Nanobody design against an archaeal PadR domain protein

The starting design is a 118-residue nanobody (VHH) that sits against a largely helical surface of its target, a transcription regulator PadR N-terminal domain-containing protein from Candidatus Bathyarchaeota. All structures and binding outcomes here are computed predictions, not measurements.

Target sequence: MENKFVRQIRRRLVKNFLDTIFLSELKKNQPQSAYALMNLVHRKFGFLISAGTVYALLYSMERKELVKGEISENKRIYRLTKKGKETIDIILKTKEEILQYAKTVF

Starting binder sequence: QVQLQESGGGLVQAGGSLRLSCAASGTINDDYFMGWYRQAPGKERELVAGIIGPDNTDYADSVKSRFTISRDNAKNTVYLQMNSLKPEDTAVYYCAAISVDDLDLEYWGQGTQVTVSS

Co-folded model of the target and the binder:
């Protein structure tokens, strides 16, 4: 049975890495809608995030030029930009270093 | 800090219309996602309509073409125009605001009841 504090830490990790999670998922399978990305988080990590949180994040990521949204068949879908692809490729190449940093935090 | 207050709910016959308003106490601008959610008894809360930026809107499939979300930044108010109402639209409707700059800043209103009689 998972401790309440451990569950809270897991939620914090997922929420704070949502942008990286979305970049990674779009690299695997694009384009995707906000609802598809929201449902993926629910399926993969087992907790709910607000659709509003997903929309706010995707808007922020688009303003940072990491993704591009467009209307297709009356819904907004998202694809990686060149900058977005380069960003996630760098992150994935440095994954082990990032995990080692986390070990030093606590 | 943002406080949200919904108004405009009530009892209406099927086929009728209602306009919900969500007044904000703080400045609400293009850097906030604003959404209308609803929750029927025994069901999970669902996003009905959302607006972010000047004209980026989205709707649940069940309300598409019948509901319209709009924002008046000068009045710090978000609206939900609900047309062609059905008994299935009966729910408590909540307004929510989520900061684009800090996703942990999430604000909710108290809710307003919408009841659609057949």
């Amino acid at each position: 049975m998972e401790n309440k504090f451990v569950r809270q830490i897991r939620r914090r990790l997922v929420k704070n890495f949502l942008d990286t999670i979305f970049l990674s998922e779009l690299k695997k399978n694009q384009p995707q809608s906000a609802y598809a990305l929201m449902n993926l988080v629910h399926r993969k990590f087992g907790f709910l995030i607000s659709a509003g949180t997903v929309y706010a994040l995707l808007y922020s990521m688009e303003r940072k030029e990491l993704v591009k949204g467009e209307i297709s068949e009356n819904k907004r879908i998202y694809r990686l930009t060149k900058k977005g692809k380069e960003t996630i490729d760098i992150i994935l190449k440095t994954k082990e270093e990032i995990l080692q940093y986390a070990k030093t935090v606590f | 800090q943002v406080q949200l207050q919904e108004s405009g709910g009530g009892l209406v016959q099927a086929g009728g219309s209602l306009r919900l308003s969500c007044a904000a106490s703080g400045t609400i601008n293009d850097d906030y996602f604003m959404g209308w959610y609803r929750q029927a008894p025994g069901k999970e809360r669902e996003l009905v309509a959302g607006i972010i930026g000047p004209d980026n809107t989205d709707y649940a499939d069940s309300v598409k073409s019948r509901f319209t979300i709009s924002r008046d930044n000068a009045k710090n108010t978000v609206y939900l125009q609900m047309n062609s109402l059905k008994p299935e639209d009966t729910a408590v409707y909540y307004c929510a605001a989520i900061s684009v700059d800090d996703l942990d800043l999430e604000y909710w209103g108290q809710g307003t009841q919408v009841t659609v009689s057949s």

Numbering is sequential along each chain and follows no antibody scheme. The binder's Phe33 (CDR1), Leu47 (framework), Ile52 (CDR2) and Ile98, Val100 and Leu103 (CDR3) cover the target helix from Ala51 to Ser60, while binder Asn56 lies against target Arg76 on a strand. Binder Asp31 and Asp104 form salt bridges with target Arg63 and Lys15, respectively. Binder Asp58 hydrogen-bonds to target Tyr55, and binder Tyr37 and Lys64 to the backbones of target Gly52 and Asn74.

Each candidate makes one substitution in the template, the best binder so far.

1. Is D31K predicted to bind the target better or worse than the template? Result: Worse. Asp31 in CDR1 forms a salt bridge with target Arg63, and with lysine the model finds no reliable binding arrangement. Replacing an attractive charge pair with two positive charges is the likely cause.

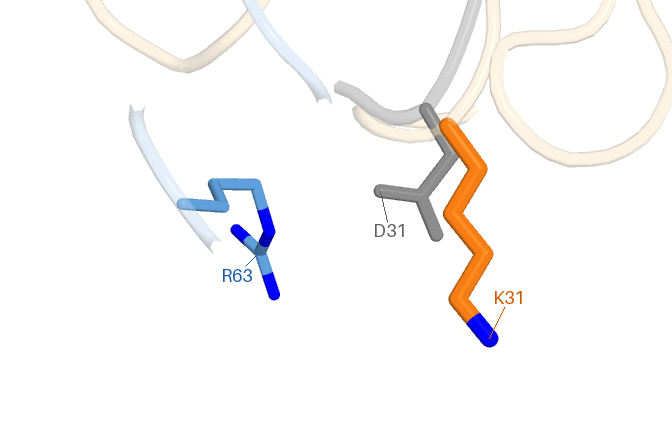
D31K beside target Arg63, with the old side chain gray, the new one orange and target residues blue. Here and below, any dashes link polar atoms that lie close in one sampled model; the text goes by what most predictions agree on, which may be fewer bonds.

2. Does V100I improve predicted binding? Result: No, it is neither better nor worse. Val100 in CDR3 rests on target Ala56, Tyr59 and Ser60. Isoleucine keeps the first two and trades Ser60 for Arg63, while binder Phe33 picks up target Ala56. The extra carbon seems to be accommodated without benefit.

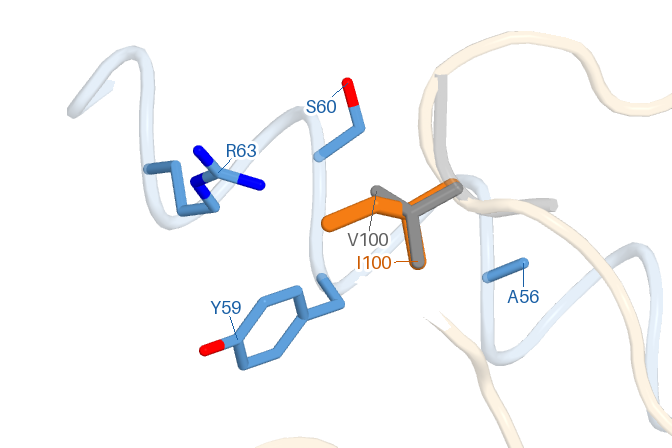
V100I with target Ala56, Tyr59, Ser60 and Arg63.

3. How does I98V affect the computed favorability of binding? Result: It goes up, and this candidate becomes the template. Ile98 in CDR3 lies against target Gly52 and Thr53, whereas valine meets Gly52 and Ala56. Hydrogen bonds also appear from binder Asn56 to target Arg76 and from binder Glu106 to target Ser50. A shorter nonpolar side chain may let the binder settle more snugly on the helix.

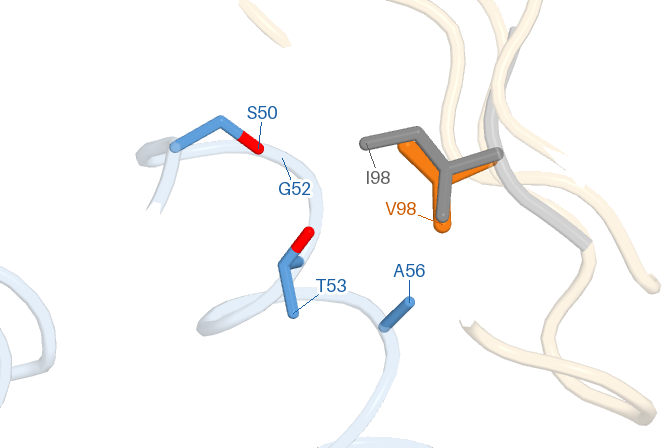
I98V with target Ser50, Gly52, Thr53 and Ala56.

4. F33L: keep or toss, going by predicted binding? Result: Toss; binding worsens sharply. Phe33 in CDR1 covers target Gly52 and Tyr55, but the leucine variant has no dependable modeled placement. Glycine leaves the helix surface open, and a flat ring probably covers it better than a branched side chain.

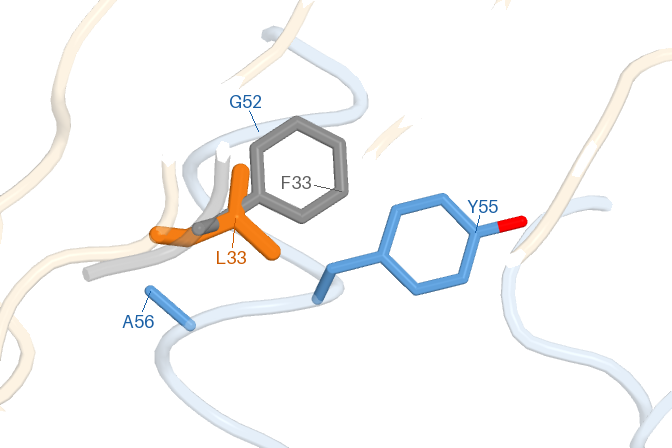
F33L with target Gly52, Tyr55 and Ala56.

5. Would dropping S99H mean missing a better predicted binder? Result: No, it binds about the same. Ser99 in CDR3 only grazes target Ala56, and histidine makes no lasting contact. Binder Val100 loses its contact with target Ser60 at no evident cost. Position 99 appears peripheral.

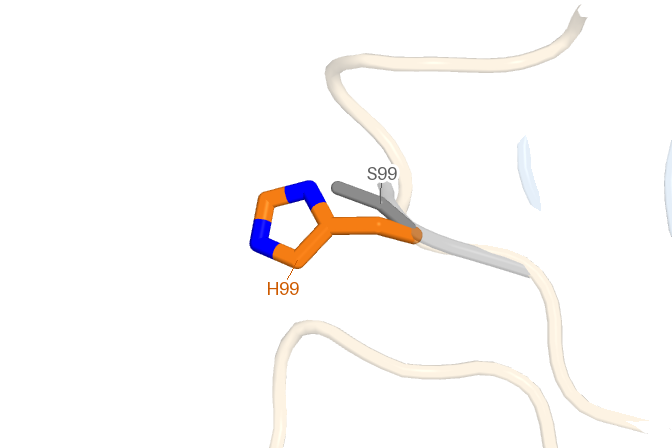
S99H, with no target residue near enough to draw.

6. Should F33E bind better or worse than the template, according to the model? Result: Far worse. The CDR1 ring that lies on target Gly52 and Tyr55 is gone, and the complex cannot be modeled with confidence. Glutamate removes the aromatic surface and probably brings a charge, costly to strip of water, into a mostly nonpolar patch.

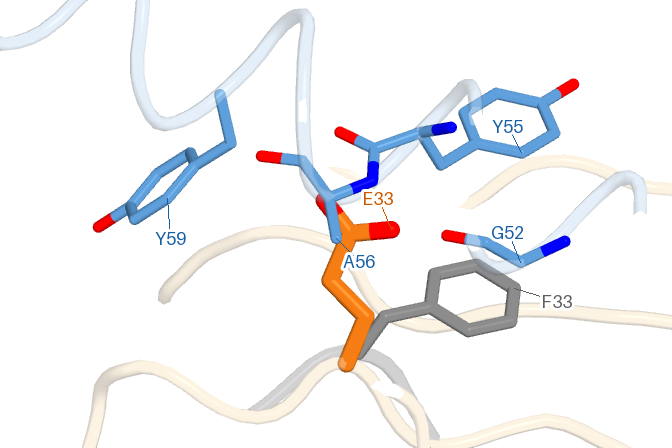
F33E laid onto the template's pose, with target Gly52, Tyr55, Ala56 and Tyr59.

7. Is D30R an improvement in modeled binding? Result: No, binding is about level. Asp30 in CDR1 just brushes target Tyr59, and arginine finds no consistent partner. Charge reversal is tolerated here, unlike at neighboring Asp31, presumably because there is no salt bridge to break.

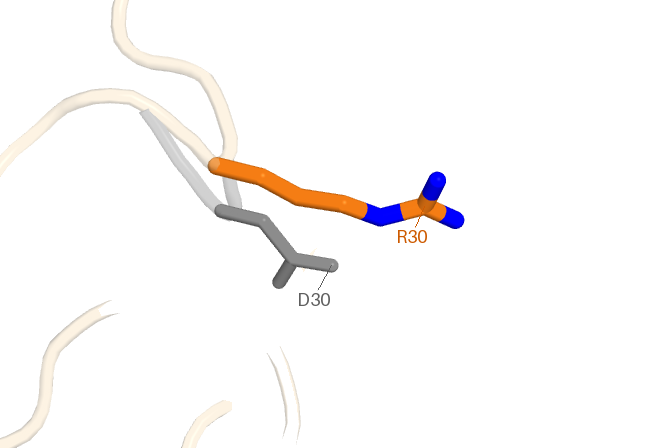
D30R, with no target residue within drawing range.

8. What does I52L do to the predicted favorability of binding? Result: It goes down steeply. Isoleucine and leucine at this CDR2 position both contact target Tyr59, although the hydrogen bond from binder Asn56 to target Arg76 disappears. These contacts hardly explain so large a drop. Moving the side chain's branch point may disturb the seating of the loop.

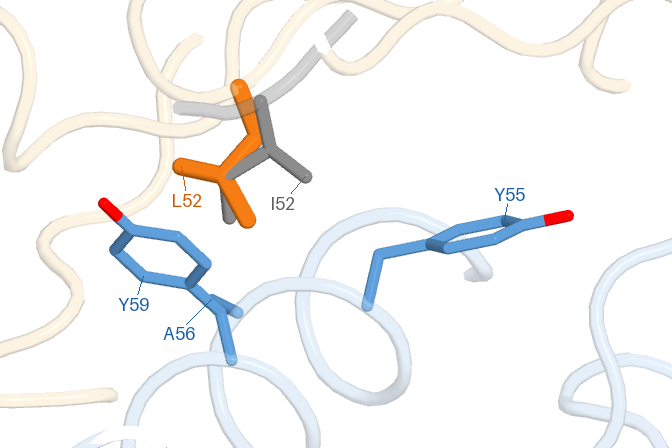
I52L with target Tyr55, Ala56 and Tyr59.

9. L103E: keep or toss, on computed binding? Result: Toss; binding worsens. Leu103 in CDR3 spans target Thr53, Ala56 and Leu57, and glutamate retains only the last two. Its carboxylate gains no salt bridge and is probably a poor match for these largely nonpolar neighbors.

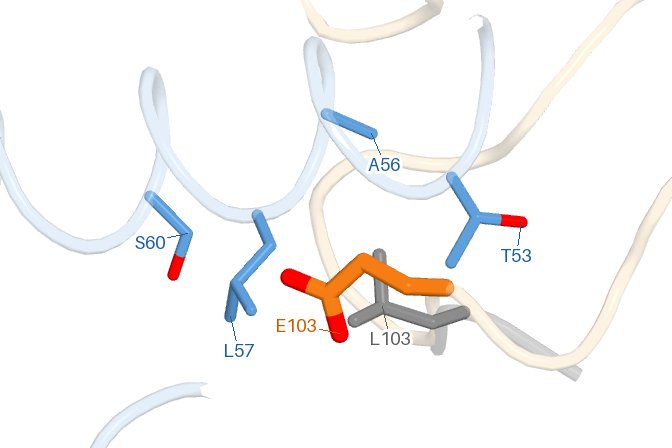
L103E with target Thr53, Ala56, Leu57 and Ser60.

10. If D30E is set aside, is a better predicted binder lost? Result: No, it binds much like the template. Aspartate and glutamate both make only glancing contact with target Tyr59. Together with D30R, this suggests that neither length nor charge matters much at this edge of CDR1.

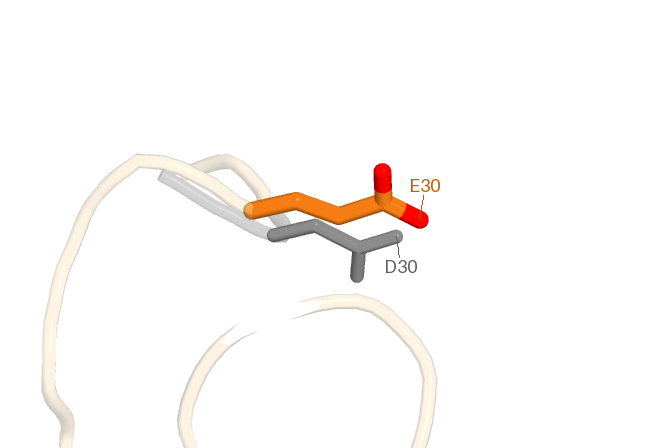
D30E, with no target residue close enough to show.

11. Is G53S expected to bind better or worse than the template? Result: Worse. The binder's Gly53 in CDR2 lightly touches target Tyr59, while serine holds no stable contact. So small a contact change explains little. Glycine permits backbone angles that other residues resist, and the loop may need that freedom.

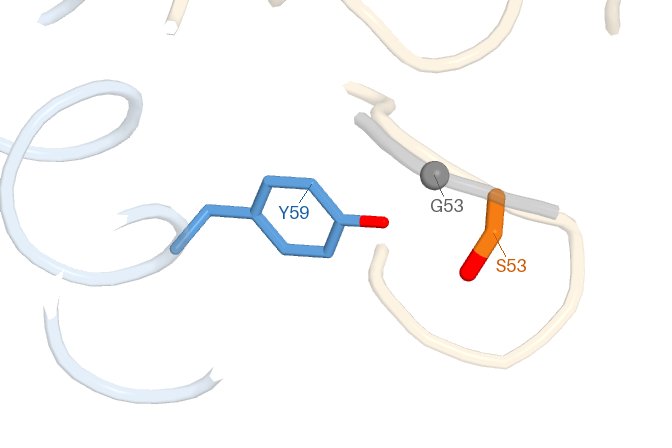
G53S with target Tyr59.

12. Does F33Y represent an improvement in predicted binding? Result: No, a regression, though milder than with leucine or glutamate. Tyrosine keeps the CDR1 ring's contacts with target Gly52 and Tyr55 and adds Ala56, and binder Glu106 gains a hydrogen bond to target Thr53. However, binder Asn56 and Asp58 lose their hydrogen bonds to target Arg76 and Tyr55. The ring seems to preserve the fit, while the added hydroxyl may nudge CDR2 out of place.

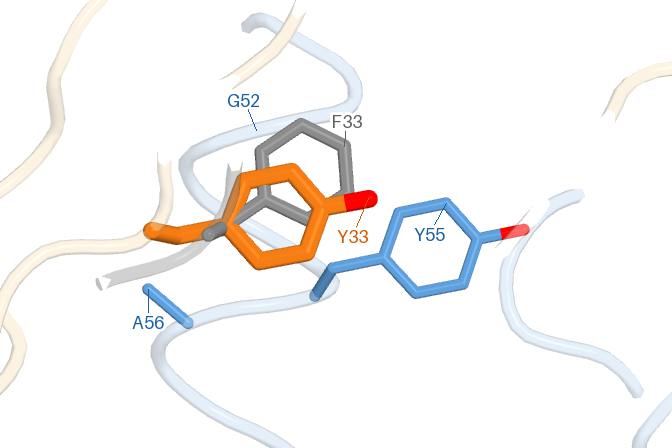
F33Y with target Gly52, Tyr55 and Ala56.

13. How is the modeled favorability of binding affected by N56R? Result: It goes up, and this candidate becomes the template, carrying I98V with it. Asn56 in CDR2 touches and hydrogen-bonds to target Arg76. Arginine gives up that bond but still lies against Arg76, adds contact with target Tyr59 and forms a salt bridge with target Glu62. These gains apparently outweigh having two positive charges close together.

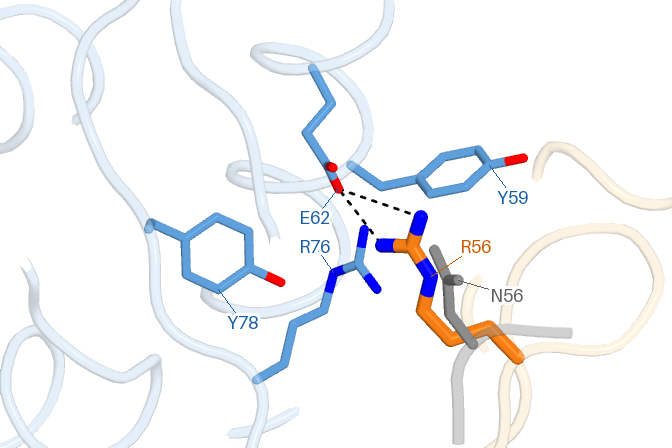
N56R with target Tyr59, Glu62, Arg76 and Tyr78.

14. V98S: keep or toss, as far as predicted binding goes? Result: Toss; binding declines. In the current template, Val98 in CDR3 contacts target Gly52, Thr53 and Ala56. Serine reaches only Gly52, and binder Leu103 also loses target Ala56. With isoleucine apparently a little large and serine too small or polar, valine seems the closest fit.

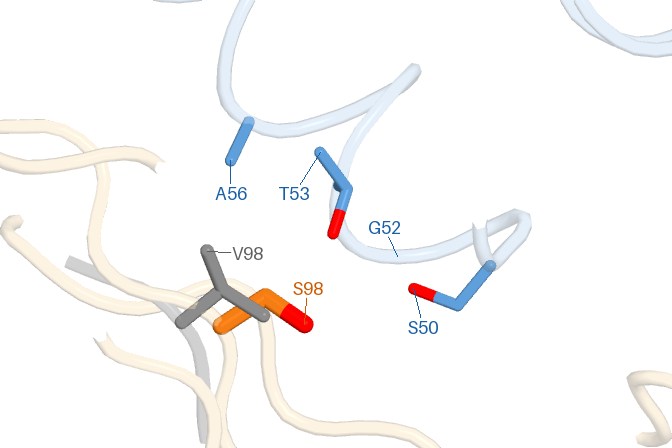
V98S with target Ser50, Gly52, Thr53 and Ala56.

15. Would leaving out E106D mean passing over a better predicted binder? Result: No, drop it; binding declines. Glu106 in CDR3 hydrogen-bonds to target Ser50, and aspartate bonds to both Ser50 and Thr53. Binder Ile52 gains target Ala56, but binder Val100 loses target Tyr59 and Ser60. The shorter side chain may shift CDR3, winning a hydrogen bond at the expense of packing.

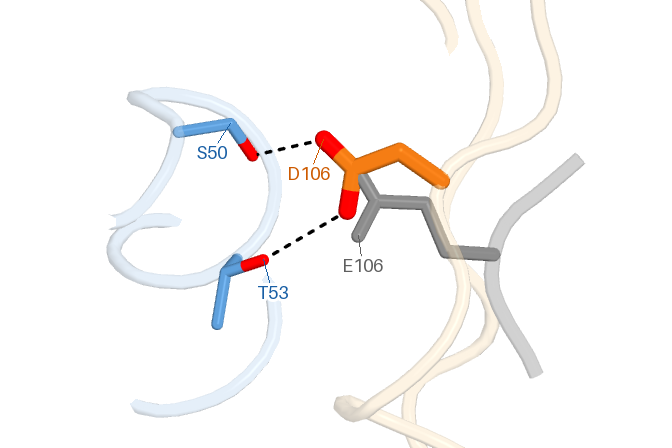
E106D with target Ser50 and Thr53.

16. On the template that now includes Arg56, is F33L predicted to bind better or worse? Result: Far worse again. Without the CDR1 ring over target Gly52 and Tyr55, no trustworthy arrangement emerges. The added salt bridge in CDR2 does not appear to make up for the missing aromatic surface.

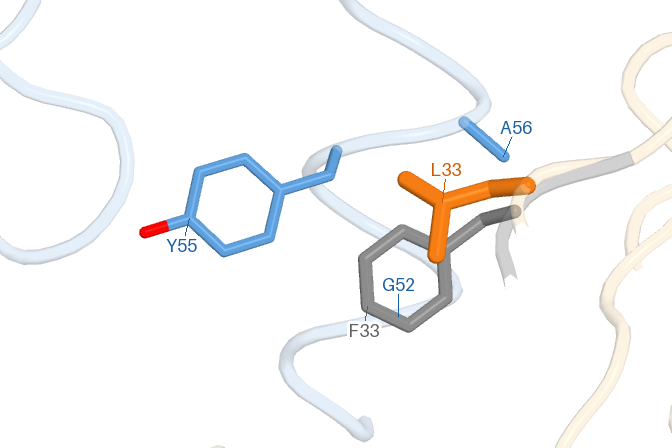
F33L in the Arg56 template, with target Gly52, Tyr55 and Ala56.

17. Does R56F improve computed binding? Result: No, a regression. Phenylalanine at this CDR2 position lies against target Tyr55 and Arg76 and removes the like-charge pairing, but it loses arginine's contact with target Tyr59 and its salt bridge to target Glu62. As with N56R, the comparison suggests that reaching those two residues matters more than avoiding the charge of Arg76.

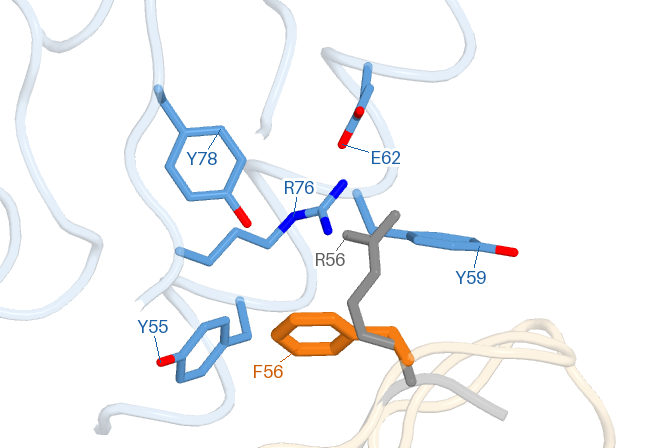
R56F with target Tyr55, Tyr59, Glu62, Arg76 and Tyr78.

The best design overall is N56R/I98V. It is predicted to bind far better than the starting design, and its interface is modeled with moderate confidence.

Final binder sequence: QVQLQESGGGLVQAGGSLRLSCAASGTINDDYFMGWYRQAPGKERELVAGIIGPDRTDYADSVKSRFTISRDNAKNTVYLQMNSLKPEDTAVYYCAAVSVDDLDLEYWGQGTQVTVSS

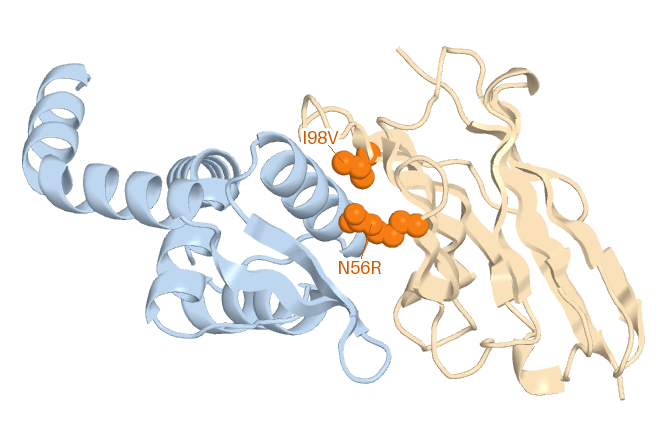
The final complex, with the target pale blue, the binder pale orange and the N56R/I98V side chains as orange spheres.

The predictions favor close nonpolar coverage of the target helix from Gly52 to Tyr59. On the binder, that means phenylalanine at 33 over target Gly52 and Tyr55, isoleucine at 52 against target Tyr59, valine at 98, valine or isoleucine at 100, and leucine at 103. Binder Tyr37, Leu47 and Asp58 also contact this helix but are untested.

Around that core, the predictions favor complementary polar groups: binder Arg56 for target Glu62, binder Asp31 for target Arg63, and binder Glu106 for target Ser50. In the final model, binder Asp101 and Asp104 also pair with target Arg63 and Lys15, though neither is varied here. Binder positions 30 and 99 tolerate the substitutions tried, and glycine is preferred to serine at 53.

The models argue against acidic side chains at binder positions 33 and 103, lysine at 31, serine at 98 and phenylalanine at 56. Even conservative substitutions need care, since F33Y, I52L and E106D all weaken predicted binding, and an added hydrogen bond does not guarantee a better fit.